# Side-chain swaps in a minibinder against a ubiquitin-like domain-containing protein

The target is a ubiquitin-like domain-containing protein from Euteleosteomorpha, possibly represented here by a single domain.

Target sequence: MGKIYQVLVNGLKGQRITVDLCNTEEQMQKMTVLQLKEKISERLPDTAGLENIRLIFTDKALDGETTLLSSYGIQHMSVIQMVIKVPGGLLS

Starting binder sequence: QSHMISQMFAKLDQMPLDDLNAPIDFLMKLIRAVARHLAHSTEGFEDRYAIMLNTYNQYKEMAKTKKQKRKLKKVKRLLKKALKKYKRVAAAQ

Structure prediction before any mutation:
């Protein structure tokens, strides 16, 4: 009966890892970006404290830490991209 | 337009990587679509570029055949062109 809700995270070295989030639909619907970041930091402790890391779902940055994952359309087995901030428009 | 690009990133996320030929072709298609969209909006380009660049680097490490490596050189040129276009469009704002 108990389902484990998970996401896949593409890490900075190209590794894809499974991150467990919660075990009920209610918990999944209430999970925030901040809670996701905490779960990722637990699984990838080397990334904790890196200030330039961004999490992206499809092509949308997960900027609002109190925003629900469901508001981004994130669901069980969604893929989360971990990237380092790239200075795209800073050089003229 | 923006919806379509988001769907393409979603598709890229789900592509199997056991044969890189299709993913590399799709990445080129995605880069071109993102570059064309710059005529409408620069919003979100830096994040899109970061994903496409990371994907390119991932595929570059995985590439086995000469054909795949040649295609990836083309991907790199498309990324460079897209970034150059972004800088030009952003400077005009």
């Amino acid at each position: 009966m108990g389902k484990i809700y998970q996401v896949l995270v593409n890490g900075l070295k190209g590794q894809r890892i499974t991150v467990d989030l919660c075990n009920t639909e209610e918990q999944m619907q209430k999970m925030t970006v901040l809670q996701l970041k905490e779960k990722i930091s637990e699984r990838l402790p080397d990334t904790a404290g890196l200030e330039n890391i961004r999490l992206i779902f499809t092509d949308k940055a997960l900027d609002g830490e109190t925003t629900l994952l469901s508001s981004y359309g994130i669901q069980h087995m969604s893929v989360i991209q971990m990237v380092i901030k790239v200075p795209g428009g800073l050089l003229s | 337009q923006s919806h379509m690009i988001s769907q393409m990133f979603a598709k890229l996320d789900q592509m199997p990587l056991d044969d890189l030929n299709a993913p590399i072709d799709f990445l080129m298609k995605l880069i071109r679509a993102v570059a064309r969209h710059l005529a409408h909006s620069t919003e979100g380009f830096e994040d899109r570029y970061a994903i496409m660049l990371n994907t390119y680097n991932q595929y570059k490490e995985m590439a086995k055949t000469k054909k795949q490596k040649r295609k990836l050189k083309k991907v790199k040129r498309l990324l460079k062109k897209a970034l150059k276009k972004y800088k030009r469009v952003a400077a005009a704002q």

All structures are computer models, and every effect on binding is predicted from their interfaces rather than measured.

Round 1. Swapping binder arginine 48 to glutamine and lysine 87 to glutamine weakens predicted binding. On helix 3, Gln48 offers target Asp59 a hydrogen bond where arginine supplies packing and a salt bridge. On helix 4, Gln87 loses the lysine's packing and hydrogen bond with target Leu91. Either loss could matter, and the starting design remains the template, the best design so far.

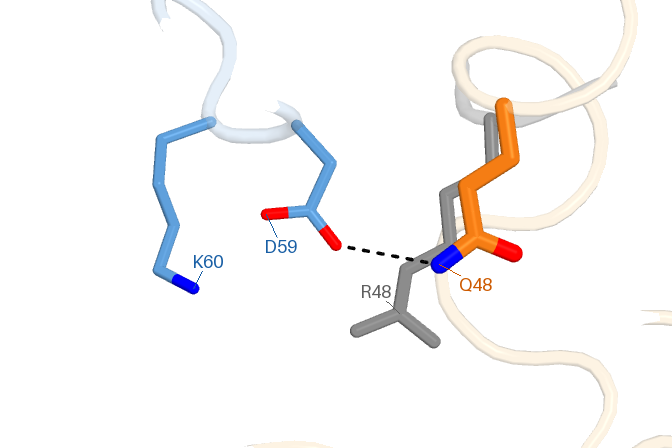
Arginine 48 to glutamine near target Asp59 and Lys60, with the old side chain gray, the new one orange and target residues blue. Here and below, any dashes link polar atoms that lie close in one sampled model; the text counts only contacts that most of the models share.

Round 2. With aspartate 47 to tyrosine, arginine 48 to tyrosine and lysine 87 to histidine, the binder is predicted to bind much worse. It cannot be placed reliably on the target, so its new contacts are unknown. Neutral tyrosines cannot reproduce the salt bridges from helix 3 to target Arg54 and Asp59, which plausibly contributes.

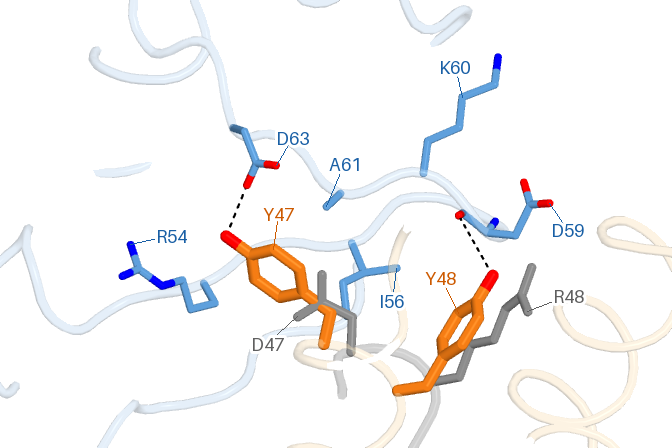
Aspartate 47 and arginine 48 to tyrosine, near target Arg54, Ile56 and Asp59.

Round 3. Serine 2 to glutamate and phenylalanine 9 to isoleucine, both on helix 1, accompany aspartate 47 to proline. Predicted binding is much weaker. Binder Glu2 only grazes target Asp59, while Ile9 still lies against target Thr58 and Asp59. Pro47 gives up the salt bridge to target Arg54 and, lacking a backbone amide hydrogen, may disturb helix 3. Binder Glu46 takes over that bridge without rescuing the design.

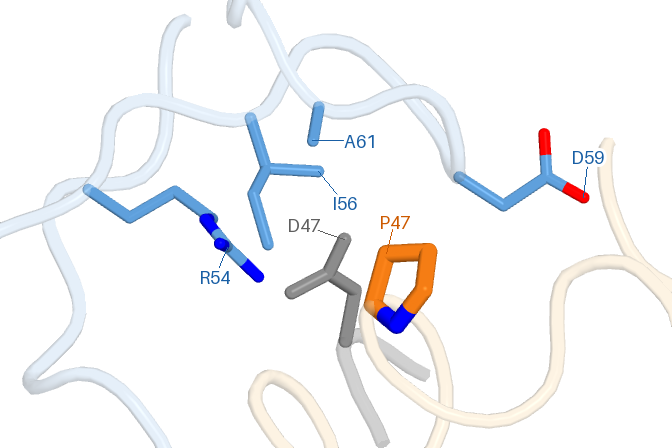
Aspartate 47 to proline, with target Arg54, Ile56, Asp59 and Ala61.

Round 4. The single swap of isoleucine 51 to methionine, on helix 3, makes predicted binding much weaker. Methionine keeps the contacts with target Ile56 and Gln81 and extends to target Thr58 and Asp59, while binder Asn54 gains a hydrogen bond to target Gln81. Added contacts do not by themselves explain a loss, but the longer side chain may crowd this site.

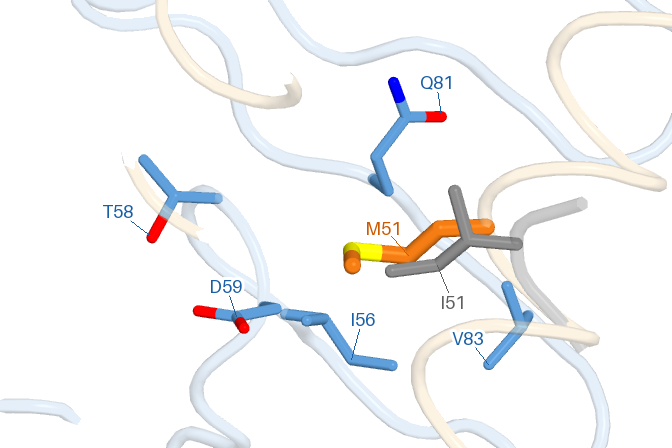
Isoleucine 51 to methionine among target Ile56, Thr58, Asp59 and Gln81.

Round 5. A variant combining serine 6 to valine, alanine 10 to asparagine and lysine 87 to phenylalanine is predicted to bind far more weakly. Its modelled placement is too uncertain to interpret. In the template, Ser6 on helix 1 hydrogen-bonds to target Asp59 and Lys60, Ala10 brushes target Thr58, and Lys87 hydrogen-bonds to the target Leu91 backbone. Valine and phenylalanine side chains cannot make such bonds, a possible source of the loss.

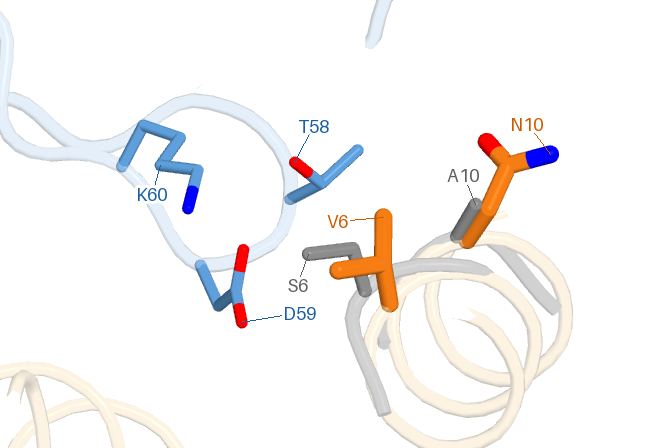
Serine 6 to valine and alanine 10 to asparagine, beside target Thr58, Asp59 and Lys60.

Round 6. Predicted binding is much weaker after serine 2 to glutamate, aspartate 47 to tryptophan and tyrosine 86 to valine. Trp47 spreads over target Arg54, Ile56, Ala61, Val83 and Lys85 but forms no salt bridge. Binder Val86, on helix 4, reaches target Leu91, and Glu2 has no lasting partner. The broader packing seems a poor substitute for a charge pair.

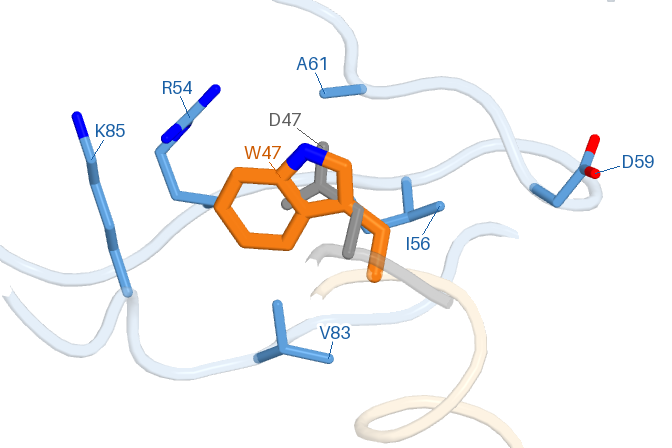
Aspartate 47 to tryptophan, with target Arg54, Ile56, Val83 and Lys85.

Round 7. Aspartate 13 to asparagine, alanine 50 to arginine and tyrosine 86 to arginine give a design predicted to bind much worse. No dependable arrangement of the complex emerges. In the template, Asp13 on helix 1 meets target Arg16, Val79 and Gln81, and Ala50 on helix 3 rests on target Val83. A long, charged arginine may suit that nonpolar contact poorly, though its effect is not isolated.

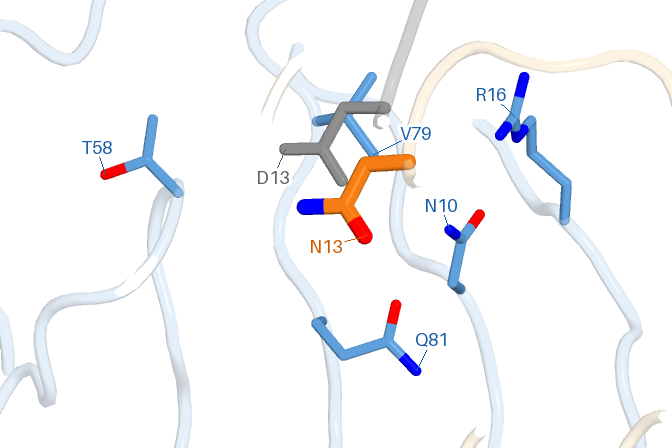
Aspartate 13 to asparagine, near target Arg16, Val79 and Gln81.

Round 8. Swapping alanine 10 to serine and glutamine 58 to methionine leaves predicted binding about the same. Binder Ser10 settles against target Thr58. On helix 3, Met58 lies along target Asn10, Gly14 and Arg16, whereas glutamine only skims the glycine. These extra contacts bring no net benefit, and neither swap is kept.

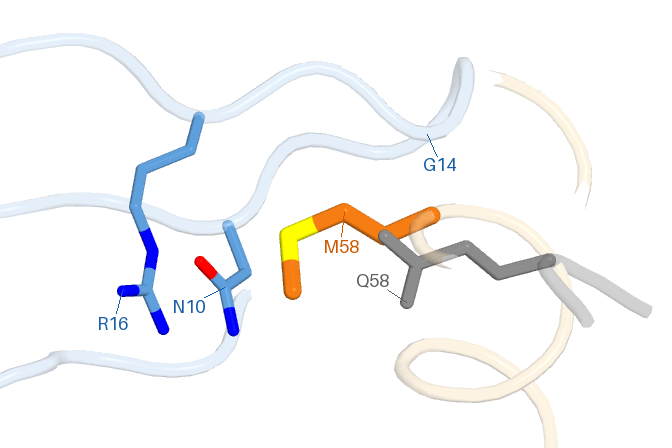
Glutamine 58 to methionine, with target Asn10, Gly14 and Arg16.

Round 9. Helix 3 receives glutamate 46 to methionine, alanine 50 to methionine and asparagine 54 to tyrosine, and the binder is predicted to bind more weakly. Met46 makes no lasting contact, position 50 moves from target Val83 to Gly89, and Tyr54 engages target Val83, Ile84 and Val86. The binder shifts, separating its Asp47 from target Ile56 and its Ile51 from target Gln81. Added bulk may be displacing the helix.

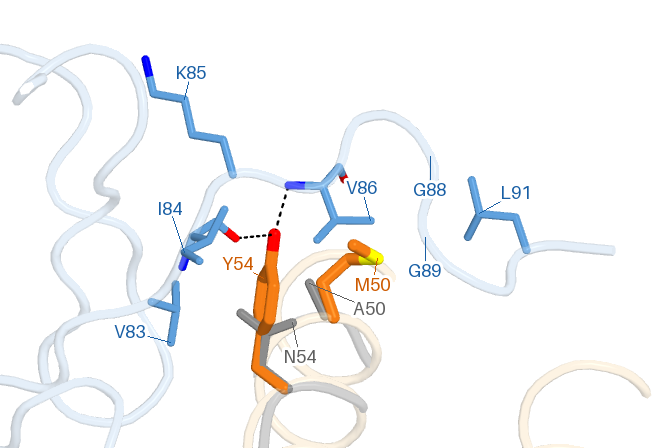
Asparagine 54 to tyrosine and alanine 50 to methionine near target Val83, Ile84 and Gly89, with the old binder superposed on the new pose.

Round 10. Together, aspartate 13 to valine, tyrosine 49 to arginine and asparagine 54 to leucine greatly weaken predicted binding. The binder's position is unresolved, so contacts cannot identify the cause. Val13 could not keep the template's side-chain hydrogen bond to target Gln81, but the helix 3 swaps may also matter, although Tyr49 and Asn54 have little or no contact in the template.

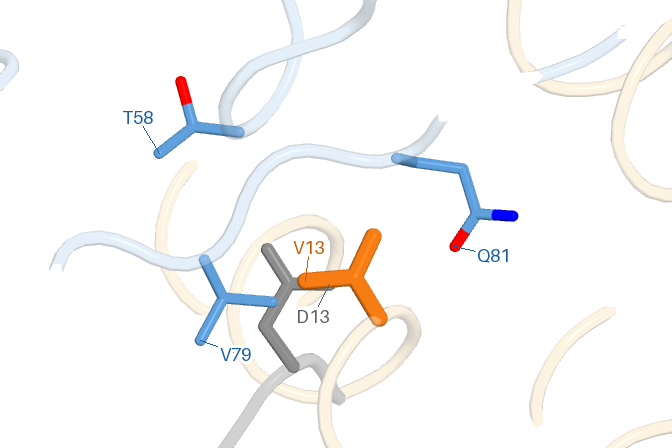
Aspartate 13 to valine, near target Thr58, Val79 and Gln81.

Round 11. With phenylalanine 9 to tyrosine and glutamine 58 to leucine, the binder is predicted to bind much more tightly. Tyr9 keeps the ring's contacts with target Thr58 and Asp59. Leu58 now rests on target Gln15 and Arg16, probably against the nonpolar stems of these strand residues. Binder Asn54 gains a hydrogen bond to the target Met82 backbone, Ile51 reaches target Asp59 and Glu61 meets target Gly14, while Asp13 loses its bond to target Gln81. This variant becomes the template.

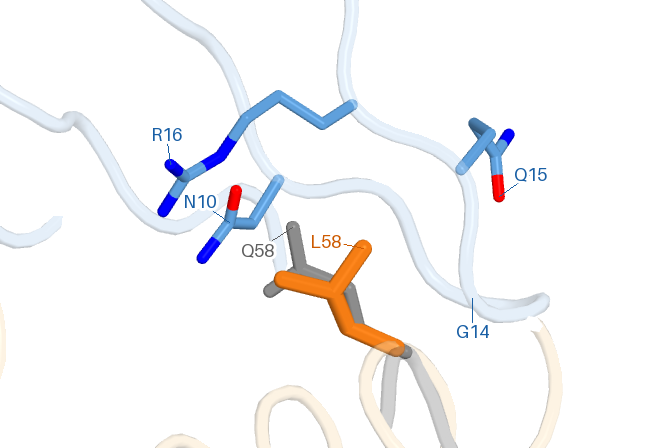
Glutamine 58 to leucine near target Gly14, Gln15 and Arg16, with the old binder superposed on the new pose.

Round 12. Returning tyrosine 9 to phenylalanine leaves predicted binding essentially unchanged. Both rings cover target Thr58 and Asp59, so the hydroxyl appears dispensable. Because this variant differs from the start only by Leu58, it points to that leucine as the source of the previous gain. The template keeps Tyr9.

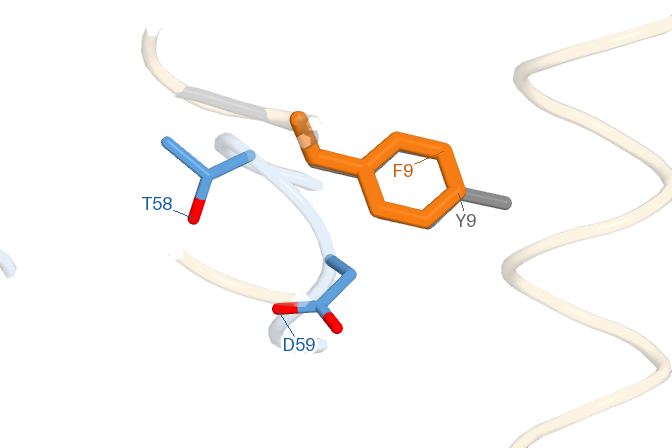
Tyrosine 9 to phenylalanine, beside target Thr58 and Asp59.

Round 13. Aspartate 47 to glutamate is paired with tyrosine 49 to glutamate, and predicted binding is much weaker. Glu47 preserves the salt bridge to target Arg54, and Glu49, like the tyrosine, has no stable partner. However, binder Ala50 leaves target Val83, and binder Leu83 and Tyr86 leave target Leu90. Either the extra length at 47 or the new charge at 49 may unsettle the neighbouring packing.

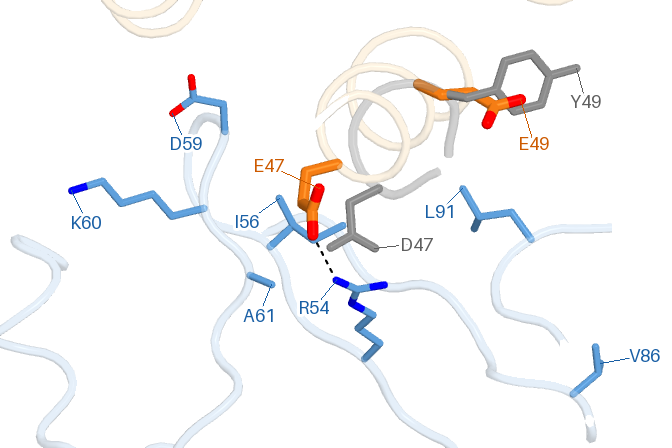
Aspartate 47 and tyrosine 49 to glutamate, with target Arg54, Ile56, Ala61 and Leu91.

Round 14. A variant carrying tyrosine 9 to phenylalanine, glutamate 61 to asparagine and leucine 83 to lysine is predicted to bind better. On helix 3, Asn61 replaces simple contact with target Gly14 by hydrogen bonds to the backbone of target Lys13 and Gly14. On helix 4, position 83 moves from target Leu90 to Leu91. Phe9 keeps the same partners and is neutral in round 12, so the gain probably comes from Asn61, Lys83 or both. All three swaps enter the template.

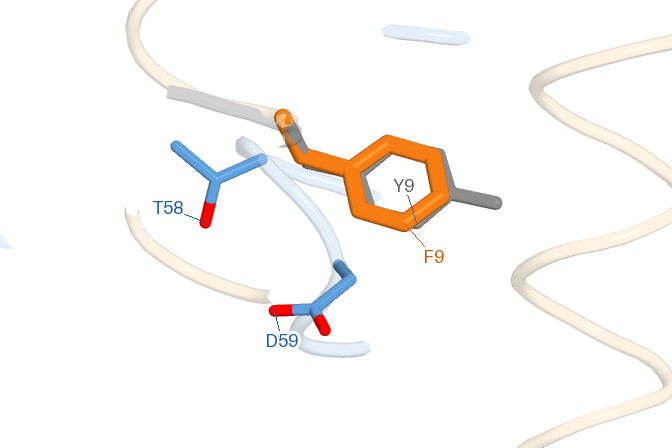
Tyrosine 9 to phenylalanine, with target Thr58 and Asp59.

Round 15. Predicted binding becomes much weaker with phenylalanine 9 to glutamine and aspartate 47 to tyrosine. Gln9 still touches target Thr58, but both it and binder Ile51 lose target Asp59. Tyr47 lies against target Arg54, Ile56 and Val83 without a salt bridge. Removing the ring at 9 and the charge at 47 could each contribute.

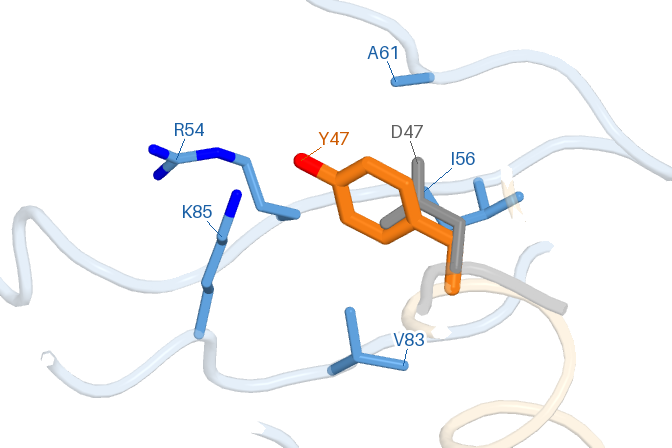
Aspartate 47 to tyrosine, near target Arg54, Ile56 and Val83.

Round 16. Isoleucine 51 to valine, made alone, strengthens predicted binding. One carbon smaller, valine holds target Ile56 and Gln81 while withdrawing from target Asp59, and binder Asn54 gains contact with target Val83. Taken with methionine in round 4, this suggests a tight site where a compact side chain lets helix 3 sit more comfortably. Val51 is carried forward.

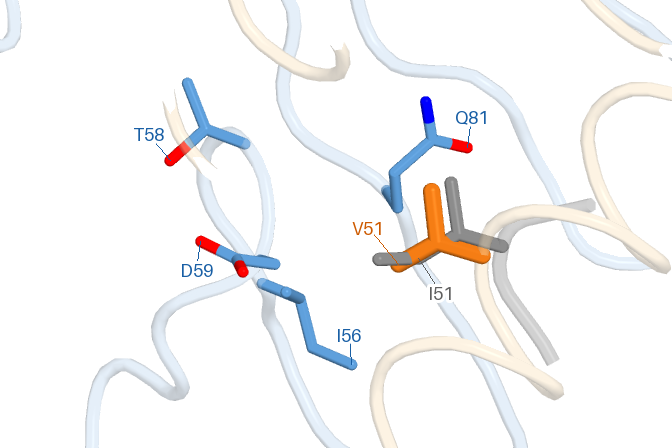
Isoleucine 51 to valine among target Ile56, Thr58, Asp59 and Gln81.

Round 17. After aspartate 13 to asparagine, methionine 28 to isoleucine and threonine 55 to leucine, the binder is predicted to bind about as well as before. Asn13 retains the contact with target Val79, suggesting that a charge is unnecessary here. Position 28 on helix 2 stays out of the interface, and Leu55 on helix 3 only brushes target Asn10 and Gln81. The template is unchanged.

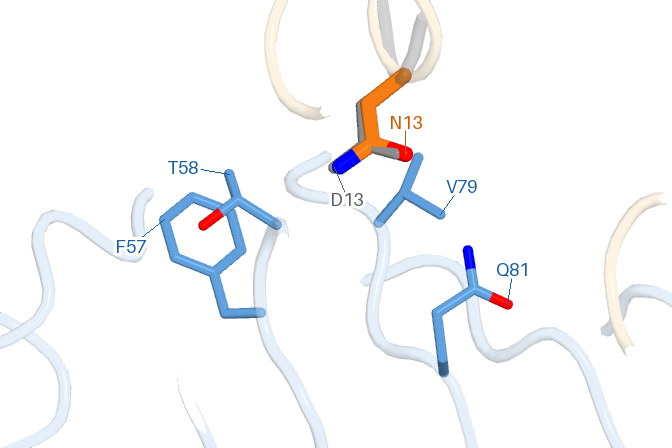
Aspartate 13 to asparagine, with target Phe57, Thr58, Val79 and Gln81.

Round 18. Swapping arginine 48 to leucine and leucine 58 to isoleucine gives weaker predicted binding. Leu48 touches target Asp59 but cannot pair with its charge. Ile58 adds target Asn10 and Gly14 to the leucine's partners, while binder Ser6 loses its bond to target Lys60 and Asn54 its packing against target Val83. The missing salt bridge is a plausible cause, as in round 1, although isoleucine's different branching may contribute.

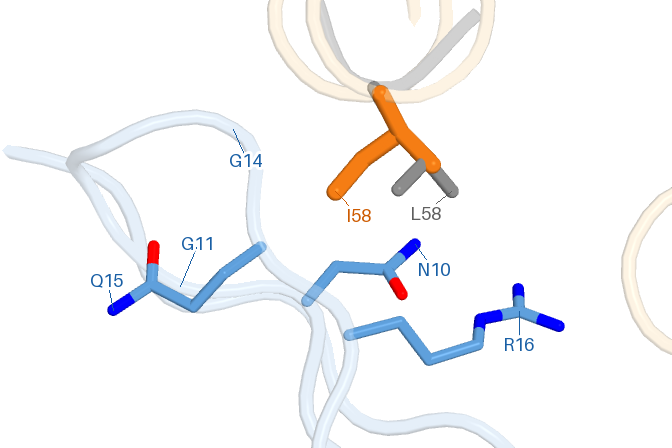
Leucine 58 to isoleucine, near target Asn10, Gly14, Gln15 and Arg16.

Round 19. With tyrosine 49 to phenylalanine and valine 51 to isoleucine, the design is predicted to bind worse. Phe49 makes firmer contact with target Leu90. Ile51 again reaches target Asp59, while binder Arg48 loses its packing there and Asn54 parts from target Val83. This mirrors round 16 and suggests that the larger residue at 51 is responsible. Neither swap is kept.

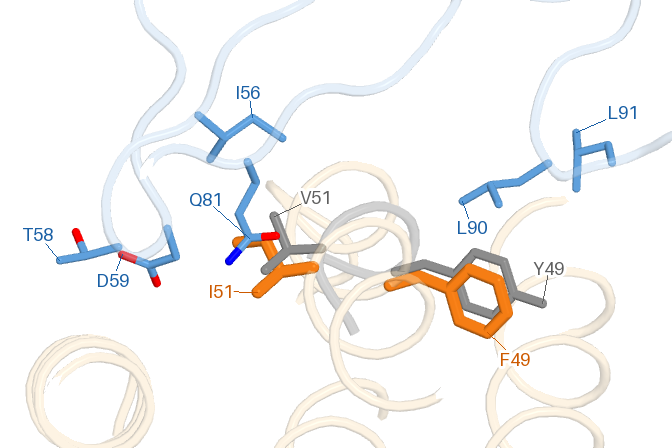
Valine 51 to isoleucine and tyrosine 49 to phenylalanine, with target Ile56, Asp59, Gln81 and Leu90.

The best design overall is the template from round 16, which is predicted to bind much more tightly than the start. Its net swaps are isoleucine 51 to valine, glutamine 58 to leucine, glutamate 61 to asparagine and leucine 83 to lysine.

Final binder sequence: QSHMISQMFAKLDQMPLDDLNAPIDFLMKLIRAVARHLAHSTEGFEDRYAVMLNTYNLYKNMAKTKKQKRKLKKVKRLLKKAKKKYKRVAAAQ

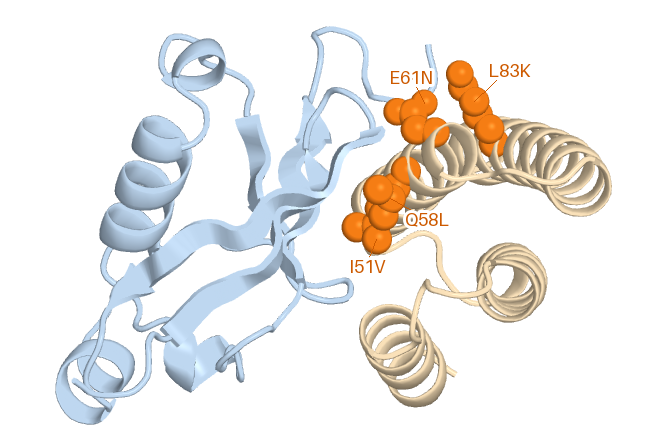
The final complex, with the target pale blue, the binder pale orange and side chains that differ from the start as orange spheres.

Against this target, the predictions favor an interface carried mainly by helix 3, with nonpolar side chains of closely matched size. The clearest evidence supports a compact valine at binder position 51, against target Ile56 and Gln81, and leucine at 58, against target Gln15 and Arg16. A small Ala50 fits over target Val83. Beside them, binder Asp47 and Arg48 form salt bridges with target Arg54 and Asp59, respectively. Every variant replacing either is predicted to bind worse, although each also carries other swaps.

Polar contacts complete the favored arrangement. Binder Asn54 hydrogen-bonds to target Gln81 and the backbone of target Asn10 and Met82, and binder Asn61 to the backbone of target Lys13 and Gly14. Helix 1 supplies a small hydroxyl side chain at 6 for target Asp59 and Lys60, phenylalanine or tyrosine at 9 for target Thr58 and Asp59, and aspartate or asparagine at 13 for target Val79. On helix 4, Lys83 and Lys87 engage the target loop at Leu91.

The predictions disfavor longer side chains at 51 and, less certainly, bulk at 50 and 54 or loss of the charges at 47 and 48. They reward fit over reach, since several larger residues touch more of the target in designs that are predicted to bind no better or much worse.